# Mutating a minibinder against Abitram

A glutamate sits directly beside an isoleucine on one strand of Protein Abitram, from Panpulmonata, placing a negative charge at the edge of a hydrophobic patch. A 91-residue minibinder was modelled against this surface. All structures and binding effects described here were computed, and none was measured in a laboratory.

Target sequence, possibly a single domain: MIELEVSNTNIQHMDNLQKMRPPSVIDRYFKKRFKTDVQNKTGEDQLILTHSNRVCVVCIADSHPLIREGKIATKVSFEDKGWNRLDNKFSGKSKRGAQWLDSQAPLCQVTCSDGSLYTLVCCIKGQLIEVNERLLQKPHLITEKPCGEGYLGVLLPGLKWYEREMQKLKSEEEYQSILESRENNLT

Starting binder: MSINEEEEVKVKLIIEENGEKKEIEVEGKLKVLKEENEEKVLIKLVIEYKGKEYLFYEIIEKSALKSGEIKLTSVIGGDESVIIERVLIRI

In the starting model, the binder's fourth strand laid Tyr57 against the target's Val55, Ile129, Glu130 and Val154. The following loop reached the target's Phe30, His51, Val57 and Tyr151. Every mutation was made in the binder, and each mutant was built from and compared with the working design, the best one found up to that point.

1. The Val75Ile mutant was predicted to keep the affinity of the working design. In the binder's loop, valine had only grazed the target's Val25 and Phe30. The larger isoleucine rested against Val25 and Tyr29 as the binder shifted, but this closer hydrophobic contact brought no clear gain. The mutation was not kept.

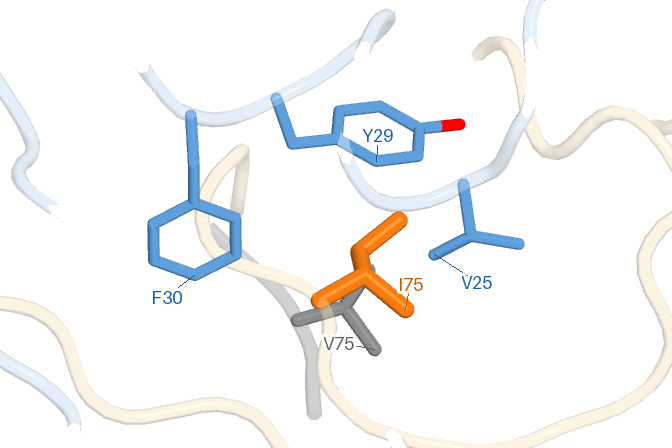
Val75Ile near the target's Val25, Tyr29 and Phe30, with the old side chain in gray, the new one in orange and target residues in blue. In every panel, a dashed line is a polar contact in that particular model; the discussion ignores those that don't recur across predictions.

2. The computed effect of Ser74Asn on binding was neutral. Both small polar side chains lay against the target's Phe30 and His51, so this loop position seemed to have room for an amide without profiting from it. Serine stayed.

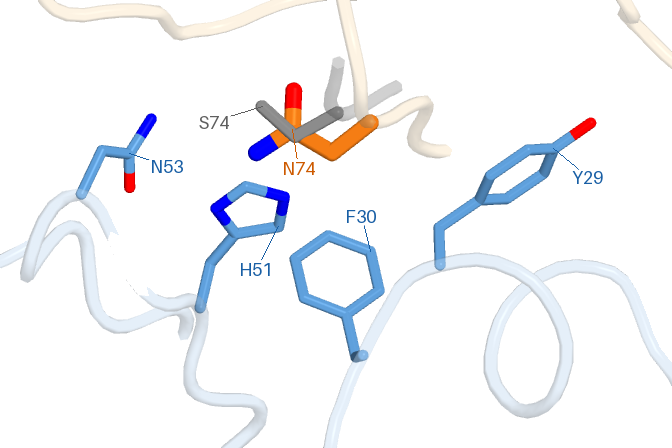
Ser74Asn with the target's Tyr29, Phe30, His51 and Asn53.

3. Consider Leu33Gln/Ile59Asp, which worsened predicted binding. On the second strand, Gln33 settled against the target's Phe90, which leucine had only brushed. On the fourth, Asp59 traded isoleucine's hydrophobic contact with the target's Leu156 for a salt bridge to Arg54. The binder moved, and its Lys44 no longer leaned on Glu130. The salt bridge may have been poor compensation for lost packing, although neither mutation was tested alone. Both were dropped.

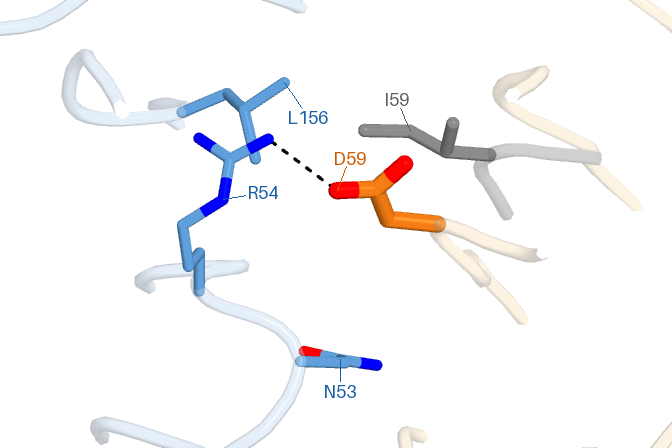
Ile59Asp with the target's Asn53, Arg54 and Leu156.

4. Model output for Glu80Tyr/Ile83Thr showed essentially unaltered binding. In the loop, Glu80 had scarcely reached the target's Arg28, whereas tyrosine hydrogen-bonded to the backbone of Cys147 and Gly148. On the fifth strand, the smaller Thr83 gave up isoleucine's contact with Arg28 and only skimmed Val25. Gain and loss may have cancelled in the shifted complex, and the pair was set aside.

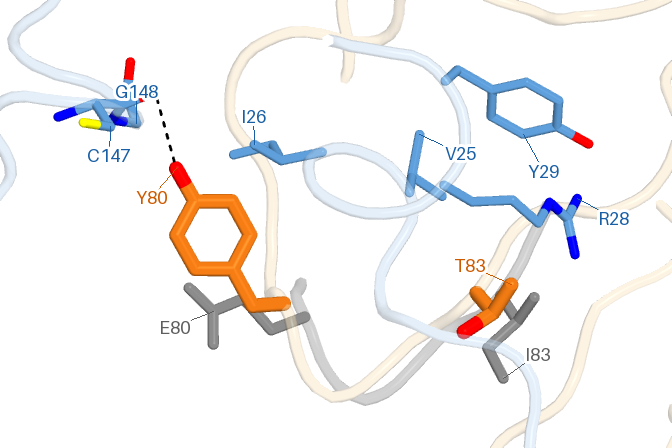
Glu80Tyr/Ile83Thr with the target's Val25, Ile26, Arg28, Tyr29, Cys147 and Gly148.

5. It seemed from the model that Lys44Arg left affinity where it was. From the third strand, either long, positive side chain lay against the target's Glu130 and formed a salt bridge with it. The binder's Glu53 also came to rest against the target's Arg134, to no evident benefit. Lysine was retained.

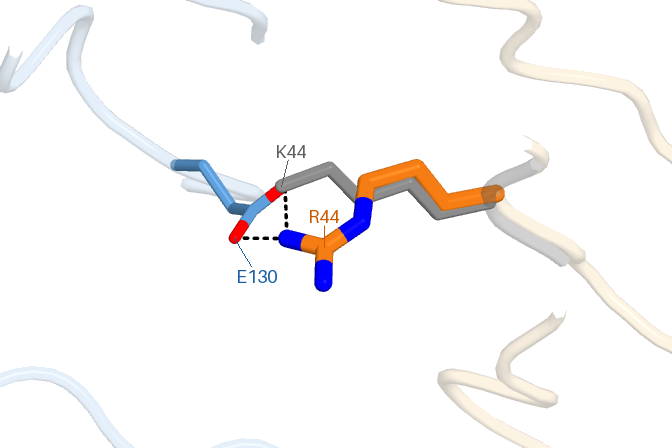
Lys44Arg beside the target's Glu130.

6. The Ile59Thr/Ile76Gly mutant was predicted to lose a great deal of affinity. Ile59 had covered the target's Leu156, and loop residue Ile76 had nestled against Val57 and Tyr151. The mutant could not be placed reliably on the target, so its contacts were unknown. Removing hydrophobic bulk at both sites was a plausible cause, but the blame could not be divided. It was discarded.

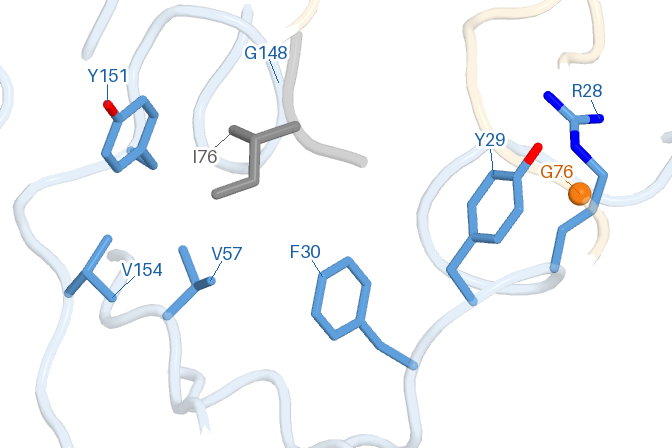
Ile76Gly laid onto the earlier design's pose, with target residues including Tyr29, Phe30, Val57 and Tyr151.

7. The effect of Asn4Glu on modelled binding was negligible. Near the binder's N-terminus, asparagine had hydrogen-bonded to the backbone of the target's Phe90. Glutamate instead touched and hydrogen-bonded to Ser91, while a shift brought the binder's Leu42 onto Phe90. One peripheral polar contact apparently served as well as another, and Asn4 remained.

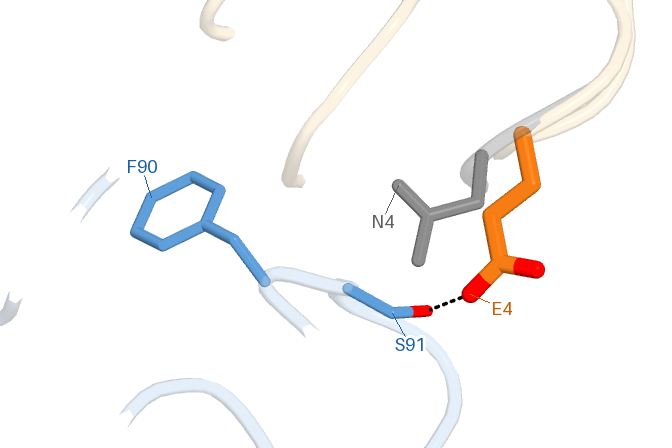
Asn4Glu with the target's Phe90 and Ser91.

8. Next came Tyr57Phe/Val75Gln, which improved predicted binding. Phe57 lacked tyrosine's hydroxyl and lost the hydrogen bond to the target's Glu130, but kept the ring's contacts with Val55, Ile129, Glu130 and Val154, and its backbone bonded to Asn53. Gln75 lay more firmly against the target's Val25 than valine had.

As the binder resettled, its Glu16 formed a salt bridge with Arg28, its Thr73 met Tyr29 and its Glu80 met Ile26, while its Ser74 left Phe30. The gain may have come from this broader fit, and neither mutation could be credited alone. This mutant became the working design.

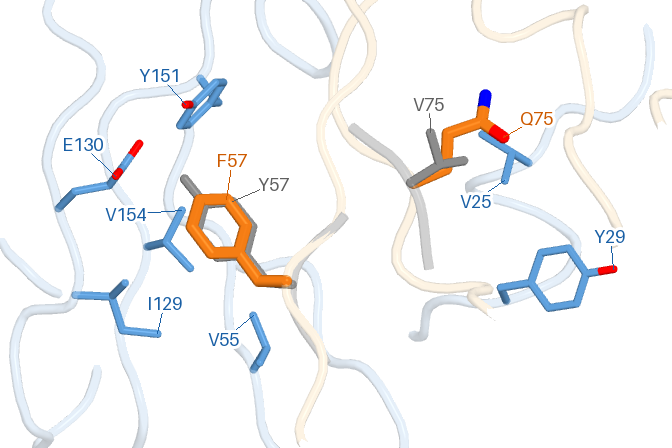
Tyr57Phe/Val75Gln with target residues including Val25, Val55, Ile129, Glu130 and Val154.

9. For Ile43Val, the model reported no real change in binding. Neither side chain at this third-strand position made lasting contact with the target, which probably explained why removing a methyl group mattered so little. The binder's Glu80 slipped off the target's Ile26 without evident cost. The mutation was not adopted.

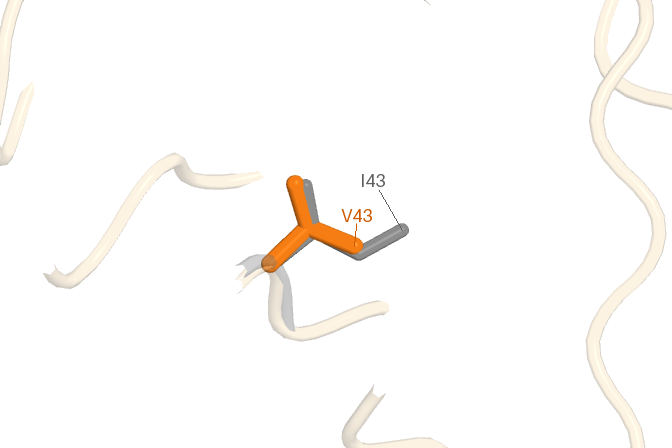
Ile43Val, with the old binder laid onto the new pose and no target residue close enough to draw.

10. Ile76Lys appeared to leave predicted affinity far lower. Lysine abandoned isoleucine's place against the target's Val57 and Tyr151 and lay against Tyr29. The displaced binder gained contacts from its Leu33 to Ile129 and its Gln75 to Phe30, but lost those from its Glu16 to Arg28, Glu58 to Asn53 and Thr73 to Tyr29. Together with the earlier Gly76 mutant, this suggested that Ile76 was a hydrophobic anchor for the loop. Isoleucine stayed.

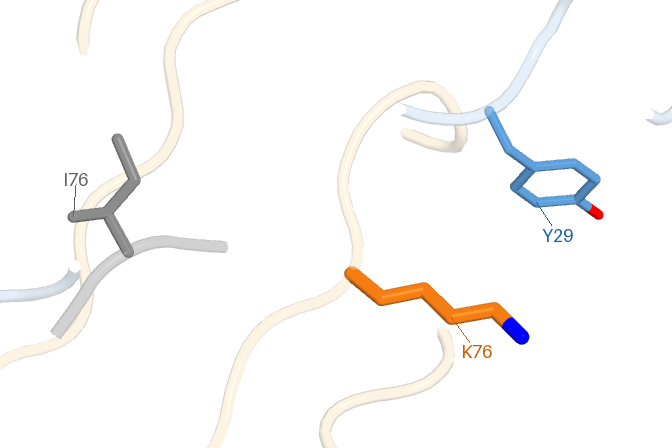
Ile76Lys near the target's Tyr29, with the old binder laid onto the new pose.

11. The Thr73Gln/Gln75Pro mutant was expected to bind about as well as the working design. Thr73 had touched the target's Tyr29 and hydrogen-bonded to His51. Glutamine only grazed Tyr29, while Pro75 moved onto that ring, leaving Val25. The binder shifted, gaining packing from its second strand but losing polar links to the target's Arg28 and Gln127. These exchanges seemed to balance, and neither mutation was kept.

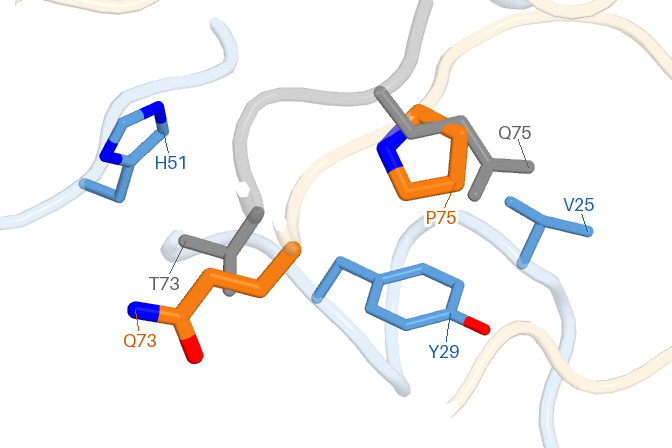
Thr73Gln/Gln75Pro with the target's Val25, Tyr29 and His51.

12. The predicted effect of Glu58Asp on binding was favorable. Glutamate on the fourth strand had already hydrogen-bonded to the target's Asn53. Aspartate, shorter by a methylene, kept the bond and also fitted snugly against that residue. It probably held the same polar group in place with less flexibility to lose on binding. Asp58 joined the working design.

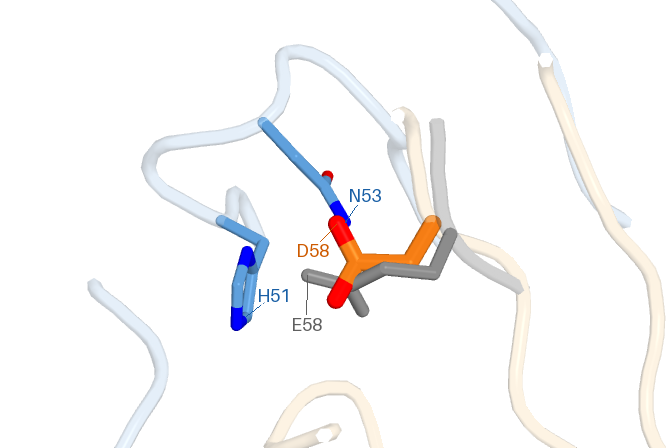
Glu58Asp with the target's His51 and Asn53.

13. Consider Leu33Lys, which left modelled binding much as it was. Leucine by now rested on the target's Phe90, whereas lysine lay along Ile129 and formed a salt bridge with Glu130. Other contacts were reshuffled: the binder's Leu55 met Tyr151, for example, but its Lys34 left Phe90 and its Lys52 lost a salt bridge to Glu149. Such losses may have offset the new charge pair, and Leu33 was retained.

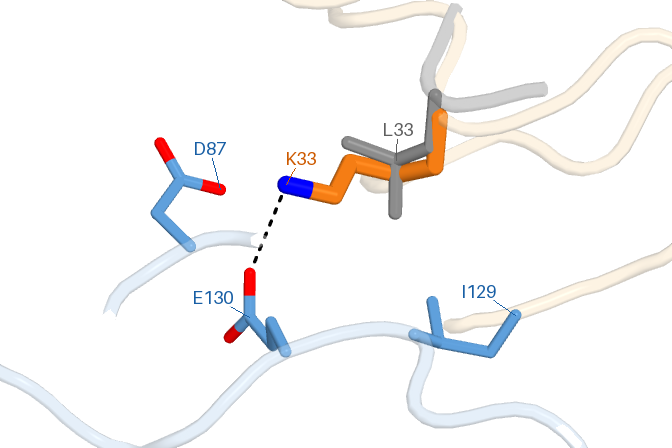
Leu33Lys with the target's Asp87, Ile129 and Glu130, the old binder laid onto the new pose.

14. The model returned roughly unchanged binding for Lys34Phe/Glu35Asp. On the second strand, Phe34 extended lysine's contact with the target's Phe90 to Gln127, Ile129 and Leu156. Position 35 stayed marginal, brushing the target's Arg96 instead of Gly92 and Lys93. The contacts did not explain why the wider aromatic coverage brought no gain. The pair was left behind.

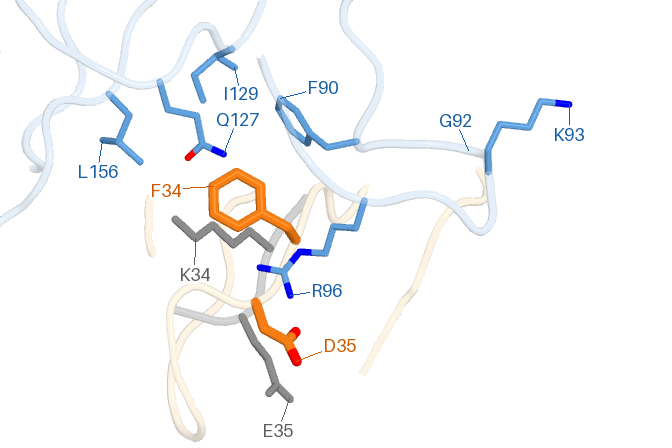
Lys34Phe/Glu35Asp with target residues including Phe90, Arg96, Gln127, Ile129 and Leu156.

15. Thr73Met/Gly78His, the calculations suggested, left affinity much lower. Met73 touched the target's His51 but lost threonine's hydrogen bond to it and the contact with Tyr29. Gly78 had lain just within reach of the target's Gly148 and Glu149, while histidine found no stable partner. The binder moved toward the target's N-terminal residues, and its Phe57 lost hold of Asn53 and Val55. Added bulk may have distorted the loop, though either mutation could have been responsible. Both were rejected.

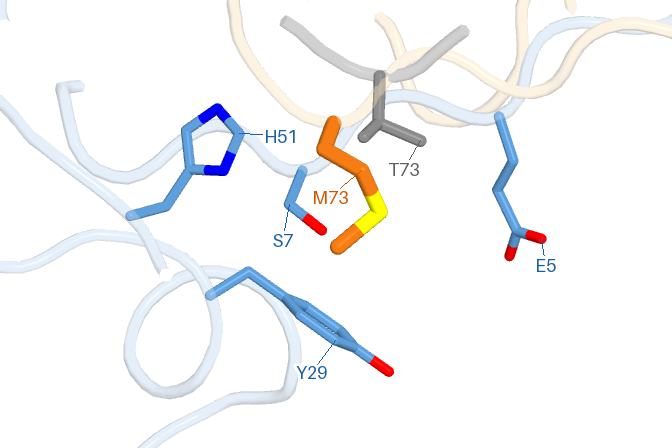
Thr73Met with the target's Glu5, Ser7, Tyr29 and His51.

16. The Leu55Lys mutant was predicted to gain affinity. From the fourth strand, leucine had made only glancing contact with the target's Glu130 and Tyr151. Lysine formed a salt bridge with the first and a hydrogen bond with the second, so its amino group apparently suited these polar partners better than a hydrocarbon did. The binder's Gly77 also gained a backbone-to-backbone hydrogen bond with Glu149. Lys55 was carried forward.

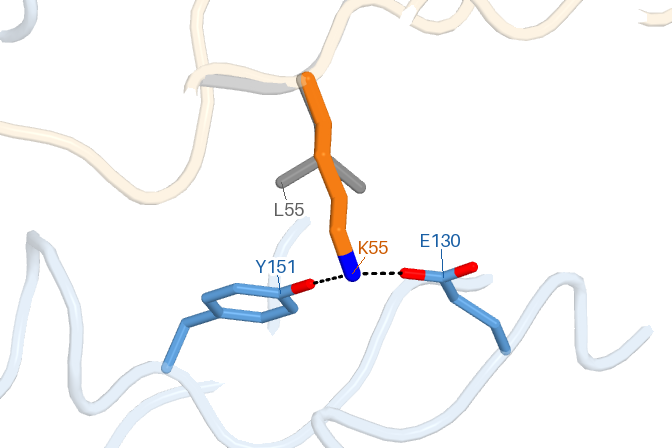
Leu55Lys with the target's Glu130 and Tyr151.

17. The computed effect of Gly77Glu on binding was detrimental. Glutamate formed a salt bridge with the target's Arg134 and touched Tyr151, but glycine's backbone bond to Glu149 disappeared. The binder's Glu53 also paired with Arg134, while its Lys55 ended up near that like charge. Its Glu80 lost contact with Val25 and Ile26, and its Lys52 stopped packing against Glu149. The loop probably needed glycine's flexibility more than the new salt bridges, and Gly77 stayed.

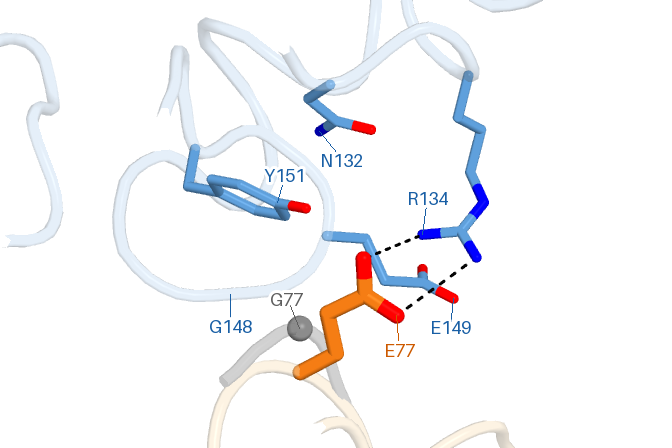
Gly77Glu with the target's Asn132, Arg134, Gly148, Glu149 and Tyr151.

The best design overall combined Tyr57Phe, Val75Gln, Glu58Asp and Leu55Lys. It was predicted to bind far better than the starting binder, and its interface was modelled with confidence.

Final binder: MSINEEEEVKVKLIIEENGEKKEIEVEGKLKVLKEENEEKVLIKLVIEYKGKEYKFFDIIEKSALKSGEIKLTSQIGGDESVIIERVLIRI

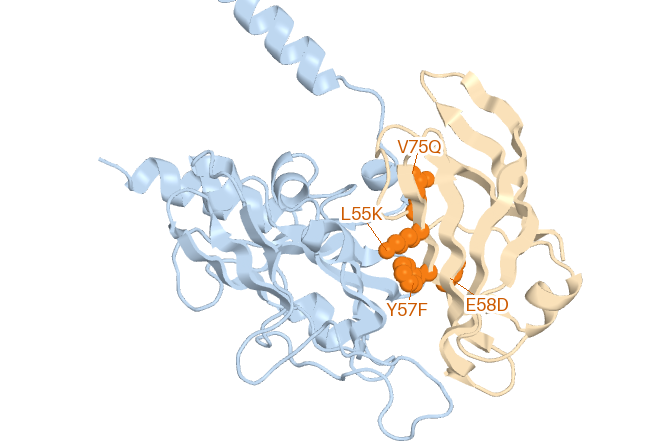
The final complex, with the target in pale blue, the binder in pale orange and side chains that differ from the start as orange spheres.

Against this target, the predictions favored a hydrophobic center with well-placed polar groups around it. The clearest anchor was the binder's Ile76, against the target's Val57 and Tyr151. An aromatic ring at binder position 57 covered Val55, Ile129 and Val154, and Ile59 covered Leu156, although these two binder positions were only ever mutated alongside others.

Around that center, the models preferred a short acid at binder position 58 for the target's Asn53, and lysine at 55 for Glu130 and Tyr151. Either lysine or arginine served Glu130 from position 44. Binder positions 4, 33, 43 and 74 tolerated the single substitutions tried, and 75 accepted varied side chains.

The predictions argued against a positive charge at binder position 76 and glutamate at 77. Less certainly, they disfavored glycine at 76, polar residues at 59, and added bulk at 73 and 78 together. New salt bridges were best avoided when they cost hydrophobic packing or the loop's backbone hydrogen bonds.